User: What surface of the target does this minibinder cover? The target is a bacterial DpnI domain-containing protein.

Target sequence: MATERQQLGEWGEKLVLGACNCPSCKRTSTLKQLPNNFKCADLICDFCGYLAQVKSASVVDEKEMPKSILGAAWGPQSERMDAGIYFPLFVVLKRKSTNDWTIYFLPADLQTPEMFKARKPLSENARRAGWQGYLIDCNSVRDRFVQLQSSSKTF

Starting binder: NRFRRRFASMSFDELLELLGTLSRKYQIKFSKLLARSNAQKGPSKSAAERLREFLAEIFENDPELRRR

Backbone model:
Amino acid sequence: MATERQQLGEWGEKLVLGACNCPSCKRTSTLKQLPNNFKCADLICDFCGYLAQVKSASVVDEKEMPKSILGAAWGPQSERMDAGIYFPLFVVLKRKSTNDWTIYFLPADLQTPEMFKARKPLSENARRAGWQGYLIDCNSVRDRFVQLQSSSKTF
Amino acid sequence: NRFRRRFASMSFDELLELLGTLSRKYQIKFSKLLARSNAQKGPSKSAAERLREFLAEIFENDPELRRR
Repeated sequence: MATERQQLGEWGEKLVLGACNCPSCKRTSTLKQLPNNFKCADLICDFCGYLAQVKSASVVDEKEMPKSILGAAWGPQSERMDAGIYFPLFVVLKRKSTNDWTIYFLPADLQTPEMFKARKPLSENARRAGWQGYLIDCNSVRDRFVQLQSSSKTF
Repeated sequence: NRFRRRFASMSFDELLELLGTLSRKYQIKFSKLLARSNAQKGPSKSAAERLREFLAEIFENDPELRRR
């Protein structure tokens, strides 16, 4: 589960690098992965410095935005929101049955704090360790996502 | 300053890796700097140049980093 989720995240980041231009400067092949220990963002444009996050989900239908997707640690997310920082968001949906995929994008200025919801710790040990996840409420902003690329040409 | 010279020889990937080893406050600070710069029409400096300047500044001004 954790290993599969980590593999999905790495796959999604690399897919965005290969399939997408920088949303800001429109240049090809300028998106790069930030180091794993960089907590604020996942990608940077090496020309203009545009920062973005990538969230990947394995789904039944890659052409339907799910109601919600899992985030990572709530602490860093809430810290950024308190500082007034929202990063542009790539959402990569991978179909479980065929490995088909779709890449959606949500600009930072169309995000709201209400779309990010802290999760209760699943166990007492997780609570005491201070780790807390979050959910992204995609349904609340569903009409604001833009489809950028797809493995399938059918819409 | 000696940090400017050191960082001038480093690639963008090396500079990003170095920033990733520093405290989260510096990562947030750099992110804000980039967001403000990107609000202008076209960047006046490359992302690599801005990162070099940022790192040189914090290494000069933070006693813990200045020793390195």

Reply: It lies across target strands bearing Lys32, Ile44 and Leu51, loops around Phe38, Cys48 and Phe87, and a helix carrying Glu79. All structures and binding outcomes here are computed predictions, not measurements.

User: The binder's Phe12 rests on the target's Lys32, Ile44 and Asp46, its Leu16 on Leu34, Pro35 and Ile44, and its Arg50 hydrogen-bonds to the Cys48 backbone. Would F12K+L16V+R50Q be a stronger or weaker candidate?

Reply: Weaker, the prediction suggests. The mutant has no reliable modelled placement. Losing hydrophobic bulk may hurt, but these mutations can't be judged separately here.

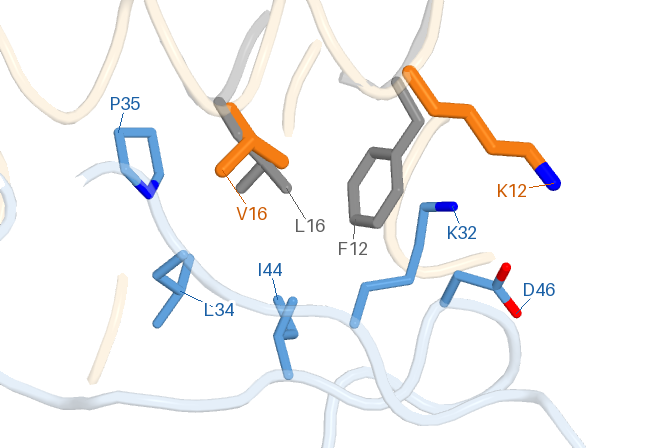
L16V and F12K, laid onto the earlier pose near target Lys32, Leu34, Pro35 and Ile44, with old side chains gray, new ones orange and target residues blue. The close-ups each come from a single predicted structure, whose polar contacts are dashed; only those that persist from model to model count as bonds in the text.

User: Binder Gln27 touches target Phe38 and hydrogen-bonds to the Lys39 backbone. Does Q27N weaken the interaction?

Reply: Yes, it is predicted to. The docking is again uncertain, so I can only guess that the shorter amide fits poorly.

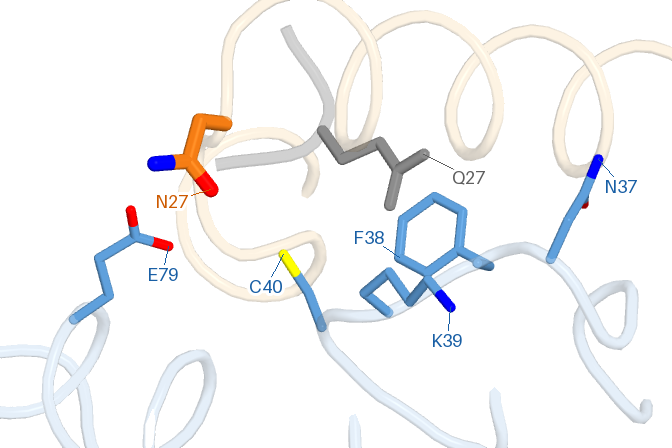
Q27N, laid onto the earlier pose near target Phe38 and Lys39.

User: Binder Glu17 lies against target Pro35. Is E17Q an upgrade or a downgrade?

Reply: Neither; a sideways move in the model, so it isn't kept. Gln17 retains Pro35 and adds a backbone hydrogen bond to target Asn37. The charge seems dispensable.

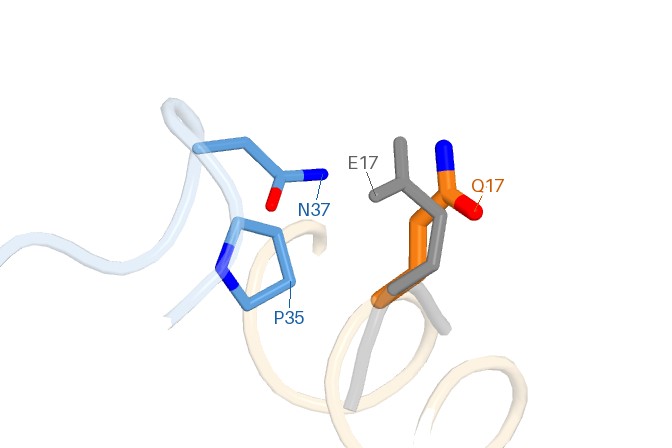
E17Q beside target Pro35 and Asn37.

User: Binder Ser31, in the third helix, touches target Phe87. Which direction does binding move with S31E?

Reply: Sharply upward in the prediction, making this the best design so far. Glu31 reaches the target's Leu51 as well as Phe87 and forms a salt bridge with Arg80. Binder Ile28 also settles against Glu79 and Arg80, while Gln27 loses its contacts. Glutamate probably suits this spot because its carbon stem covers hydrophobic surface while its tip meets a positive charge.

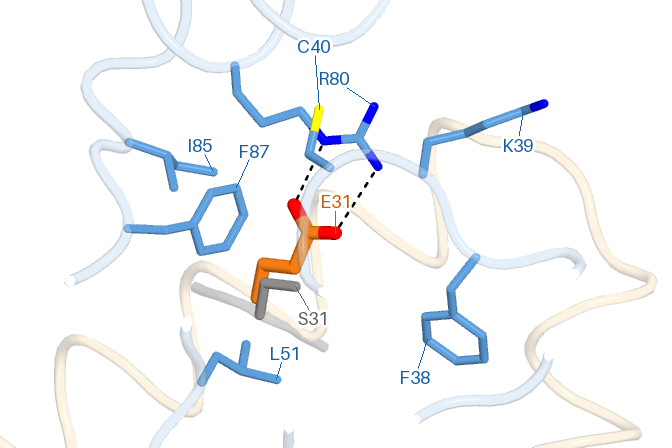
S31E among target Leu51, Arg80 and Phe87.

User: Now with Glu31 in place, binder Arg24 forms a salt bridge with target Glu79 but sits near the like-charged Arg80. Would R24L be stronger or weaker?

Reply: Much weaker, the model suggests. Leu24 touches the target's Lys39, Pro76 and Glu79 but cannot pair charges. The salt bridge apparently outweighs any repulsion from Arg80.

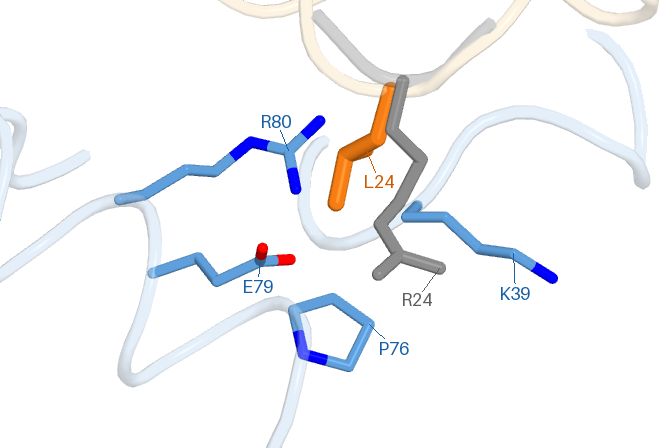
R24L near target Lys39, Pro76, Glu79 and Arg80.

User: Binder Thr21, in the second helix, only grazes target Asn37. Does T21D weaken the interaction?

Reply: No, the predicted interaction tightens, and this becomes the best design so far. Asp21 hydrogen-bonds to Asn37, and binder Ala47 gains contact with Asp46. A carboxylate is a good acceptor for an asparagine amide, which may explain the gain.

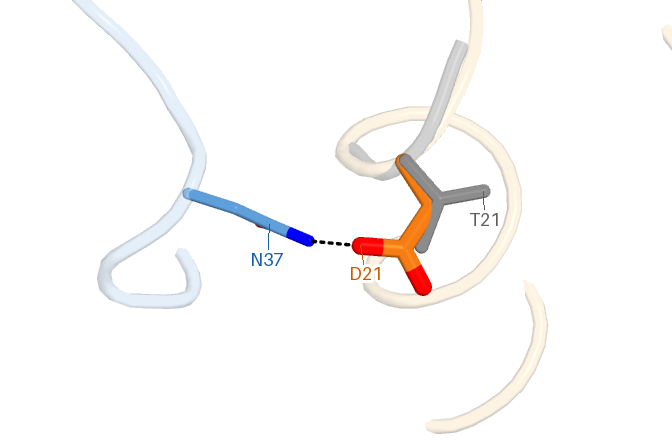
T21D beside target Asn37.

User: Binder Phe12 still covers the target's Lys32, Ile44 and Asp46. Is F12S an upgrade or a downgrade?

Reply: A predicted downgrade. Ser12 hydrogen-bonds to target Lys32 but leaves Ile44 and Asp46. An exposed polar bond probably can't replace the surface that the ring buries.

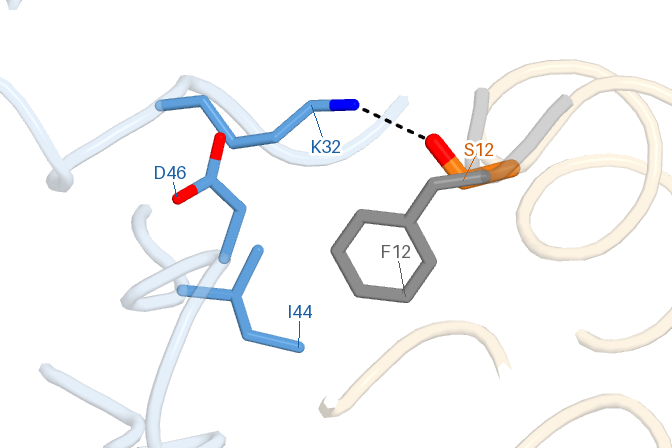
F12S near target Lys32, Ile44 and Asp46.

User: Binder Asp13 has a salt bridge to target Lys32, Asp21 bonds to Asn37, and Ala47 touches Asp46 and shares a backbone hydrogen bond with Phe47. Which way does binding move with D13N+D21I+A47V?

Reply: Downward, as modelled. Asn13 has no lasting partner, Ile21 only brushes Asn37, and Val47 touches Asp46 and Gly49 without the backbone bond. Giving up the helpful Asp21 plausibly contributes, though no mutation is isolated.

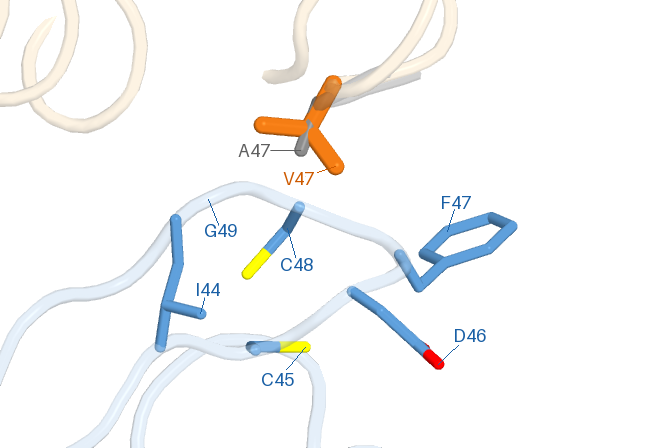
A47V beside target Asp46, Phe47 and Gly49.

User: The binder's own Lys32 lies against target Ala83 and Ile85. Would K32E be stronger or weaker?

Reply: Far weaker, by prediction, with no dependable placement on the target. Glutamate may cover those nonpolar residues less well than lysine's long stem, or its charge may be unwelcome near target Glu79.

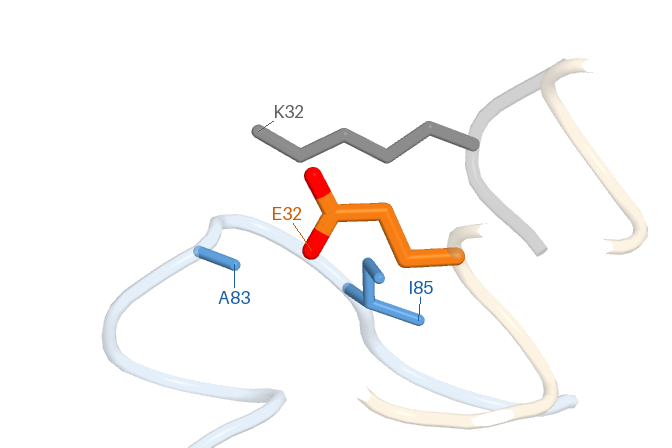
K32E, laid onto the earlier pose near target Ala83 and Ile85.

User: Binder Glu17 contacts target Pro35 and Asn37, Ser23 sits in a loop without a regular partner, and binder Leu34 touches Gly49 and Leu51. Does E17Q+S23P+L34M weaken the interaction?

Reply: No, it is expected to tighten, and all three mutations join the best design so far. Gln17 keeps only its backbone bond to Asn37, Pro23 stays off the target, and Met34 touches the same residues as leucine. Elsewhere, binder Phe30 meets Ile44, and binder Asn38 engages Tyr50 and the Cys48 backbone. Proline may stiffen the loop, or flexible methionine may fit better. E17Q was neutral earlier, but the credit can't be assigned.

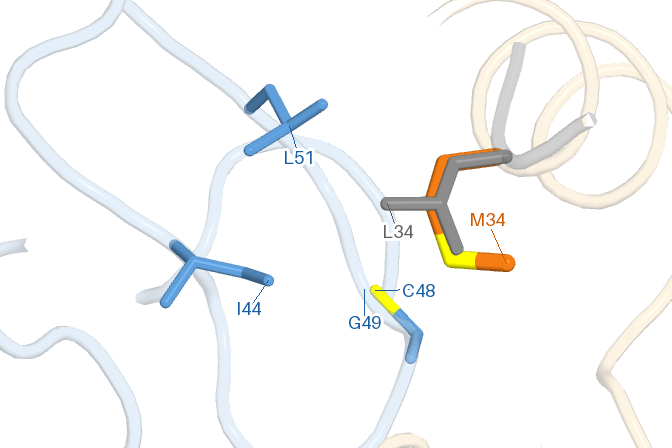
L34M near target Gly49 and Leu51.

User: Binder Ile28 leans on target Glu79 and Arg80. Is I28F an upgrade or a downgrade?

Reply: A downgrade in the prediction. Phe28 additionally reaches Ala83 and Ile85, but binder Lys32 loses Ala83 and Arg24 nestles less against Glu79. The ring seems to crowd its neighbours, so touching more needn't help.

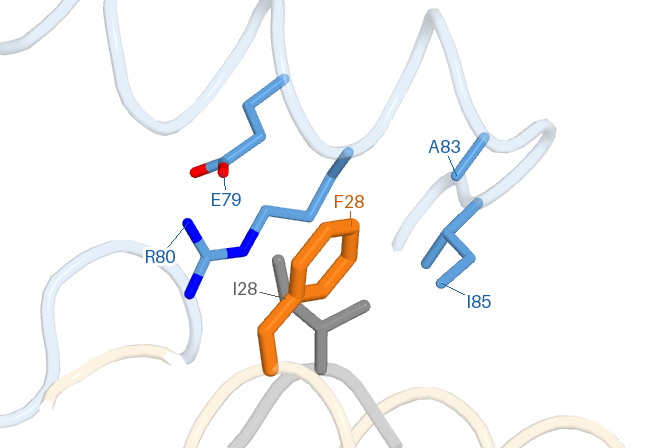
I28F among target Glu79, Arg80, Ala83 and Ile85.

User: Binder Leu16 now contacts the target's Leu34, Pro35, Phe38 and Ile44. Which direction does binding move with L16V alone?

Reply: Downward, the model says. Val16 keeps Pro35 and Phe38 but loses Leu34 and Ile44. Valine is probably too short to fill this hydrophobic patch.

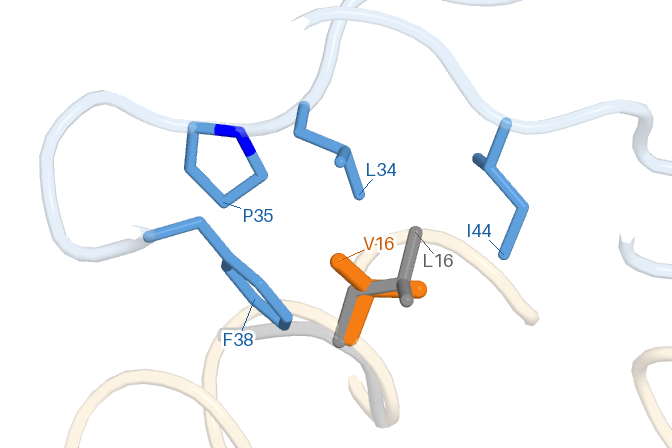
L16V among target Leu34, Pro35, Phe38 and Ile44.

User: Binder Glu31 touches target Leu51 and Phe87 and pairs with Arg80. Would E31L be stronger or weaker?

Reply: Much weaker, it seems from the prediction. Leu31 touches Cys40 and Leu51 but loses Phe87 and the salt bridge, and binder Asp13 and Leu16 lose contacts too. Since serine and leucine both fare worse, glutamate's charge probably matters along with its reach.

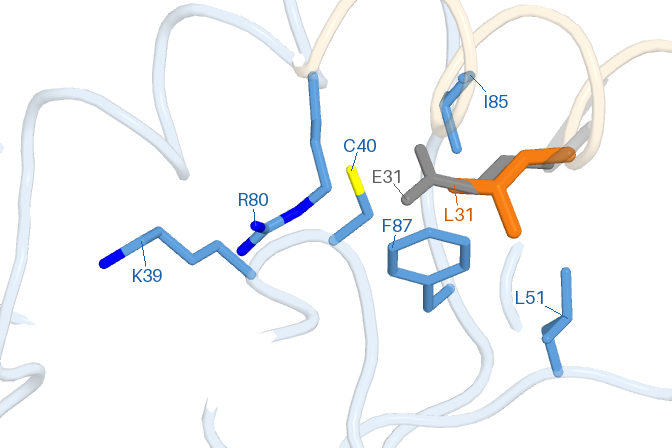
E31L among target Cys40, Leu51, Arg80 and Phe87.

User: Binder Phe30 rests on target Ile44. Does F30K weaken the interaction?

Reply: Yes, severely, as computed. Lys30 leaves Ile44 and just skims Phe38, while binder Phe12, Leu16 and Arg24 each lose some contact. A charge is likely costly here, and the ring may also support neighbouring side chains.

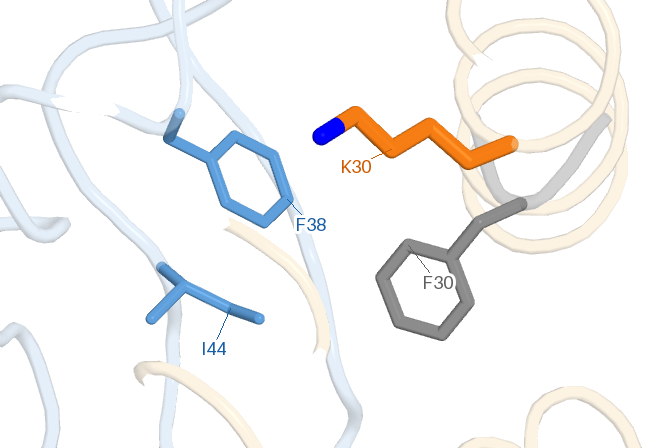
F30K near target Phe38 and Ile44.

User: Binder Asp13 still pairs with target Lys32. Is D13E an upgrade or a downgrade?

Reply: Neither; predicted binding moves sideways, and Asp13 stays. Glu13 loses the salt bridge and only brushes Pro35, so this charge pair appears to contribute little.

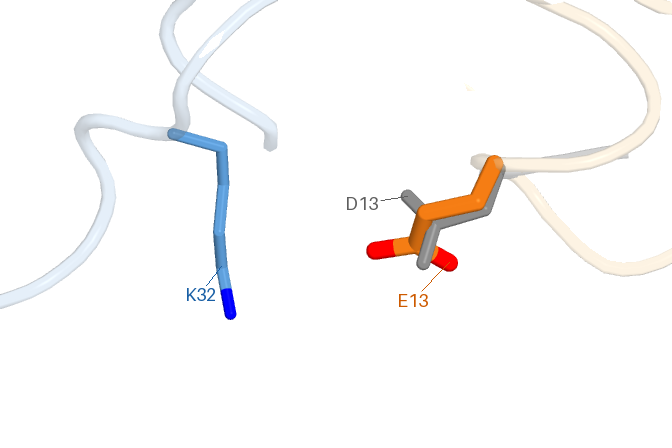
D13E near target Lys32.

User: Binder Arg4 and Ala35 have no persistent target contacts, while Ile28 touches Glu79 and Arg80. Which way does binding move with R4L+I28F+A35R?

Reply: Downward, by prediction. Leu4 stays clear of the target, Arg35 touches Ile85, and Phe28 meets Arg80, Ala83 and Ile85. Binder Arg24 and Lys32 lose the same contacts as with I28F alone, making the ring the likeliest cause.

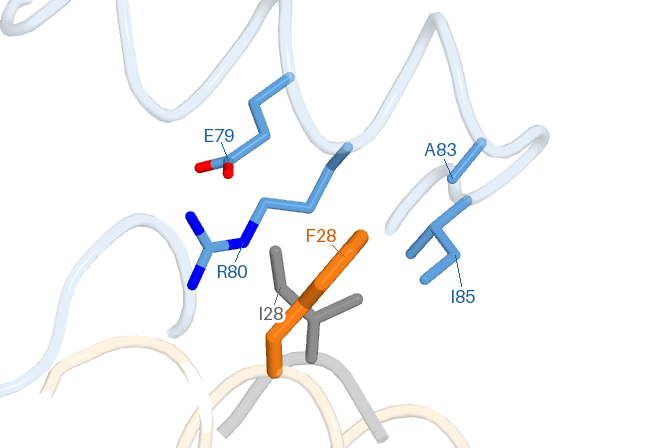
I28F within this combination, near target Arg80, Ala83 and Ile85.

User: Binder Gln17 makes a backbone hydrogen bond to target Asn37. Would Q17N be stronger or weaker?

Reply: Neither; it seems equivalent in the model, so Gln17 stays. Asn17 keeps that bond and touches Pro35. A backbone interaction presumably depends little on the side chain.

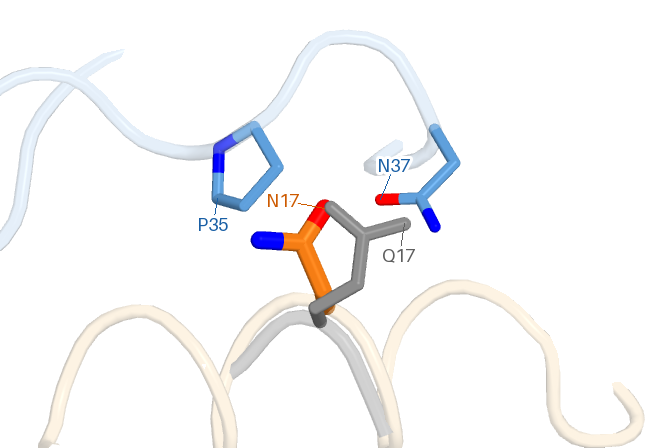
Q17N beside target Pro35 and Asn37.

User: Binder Ala35 has no regular partner on the target. Does A35R alone weaken the interaction?

Reply: No, the predicted interaction is essentially unaffected, and the mutation isn't kept. Arg35 hydrogen-bonds to the backbone of target Gly84, perhaps gaining too little to offset restraining a flexible side chain.

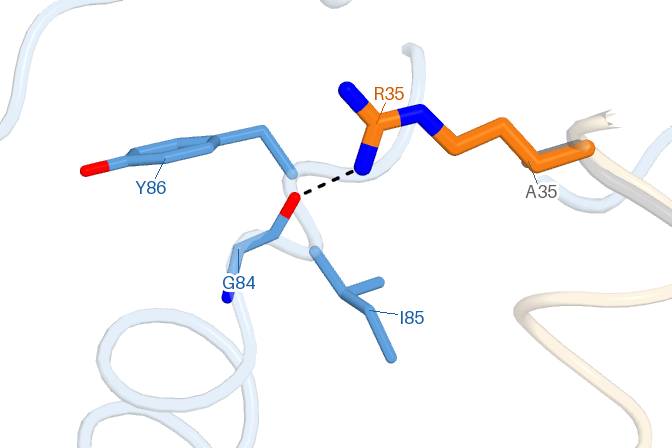
A35R near target Gly84, Ile85 and Tyr86.

User: Which design is best overall?

Reply: The one carrying E17Q+T21D+S23P+S31E+L34M. Its modelled interface is confident, and it is predicted to bind far better than the start.

Final binder: NRFRRRFASMSFDELLQLLGDLPRKYQIKFEKLMARSNAQKGPSKSAAERLREFLAEIFENDPELRRR

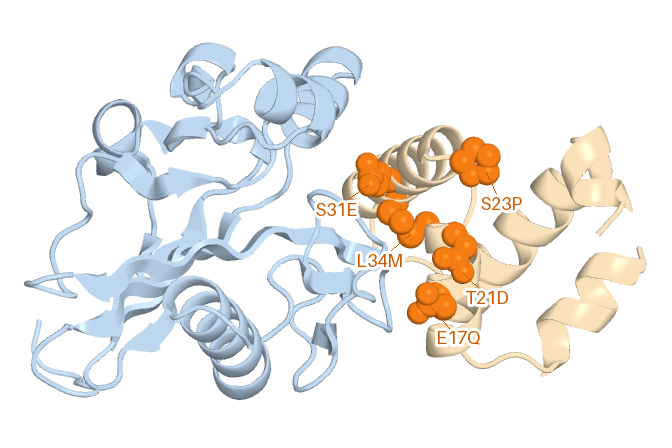
The final complex, with the target pale blue, the binder pale orange and side chains that differ from the start as orange spheres.

User: So what does this target want from a binder?

Reply: The predictions favor large hydrophobic side chains at binder positions 12, 16 and 30, covering the target's Ile44 and the nearby Leu34, Pro35 and Phe38. They also favor complementary charges, with binder Glu31 facing target Arg80 and binder Arg24 facing Glu79. On the binder, Asp21 supplies an acceptor for target Asn37, Ile28 fits against Glu79 and Arg80, and Lys32 covers Ala83 and Ile85. Pro23 and Met34 are supported only as part of a combination, while positions 13, 17 and 35 tolerate the single mutations tried.

The predictions argue against shrinking binder Phe12 or Leu16, putting lysine at 30 or glutamate at 32, replacing Arg24 or Glu31 with leucine, and crowding position 28 with a ring. Shortening Gln27 is also disfavored in the starting design.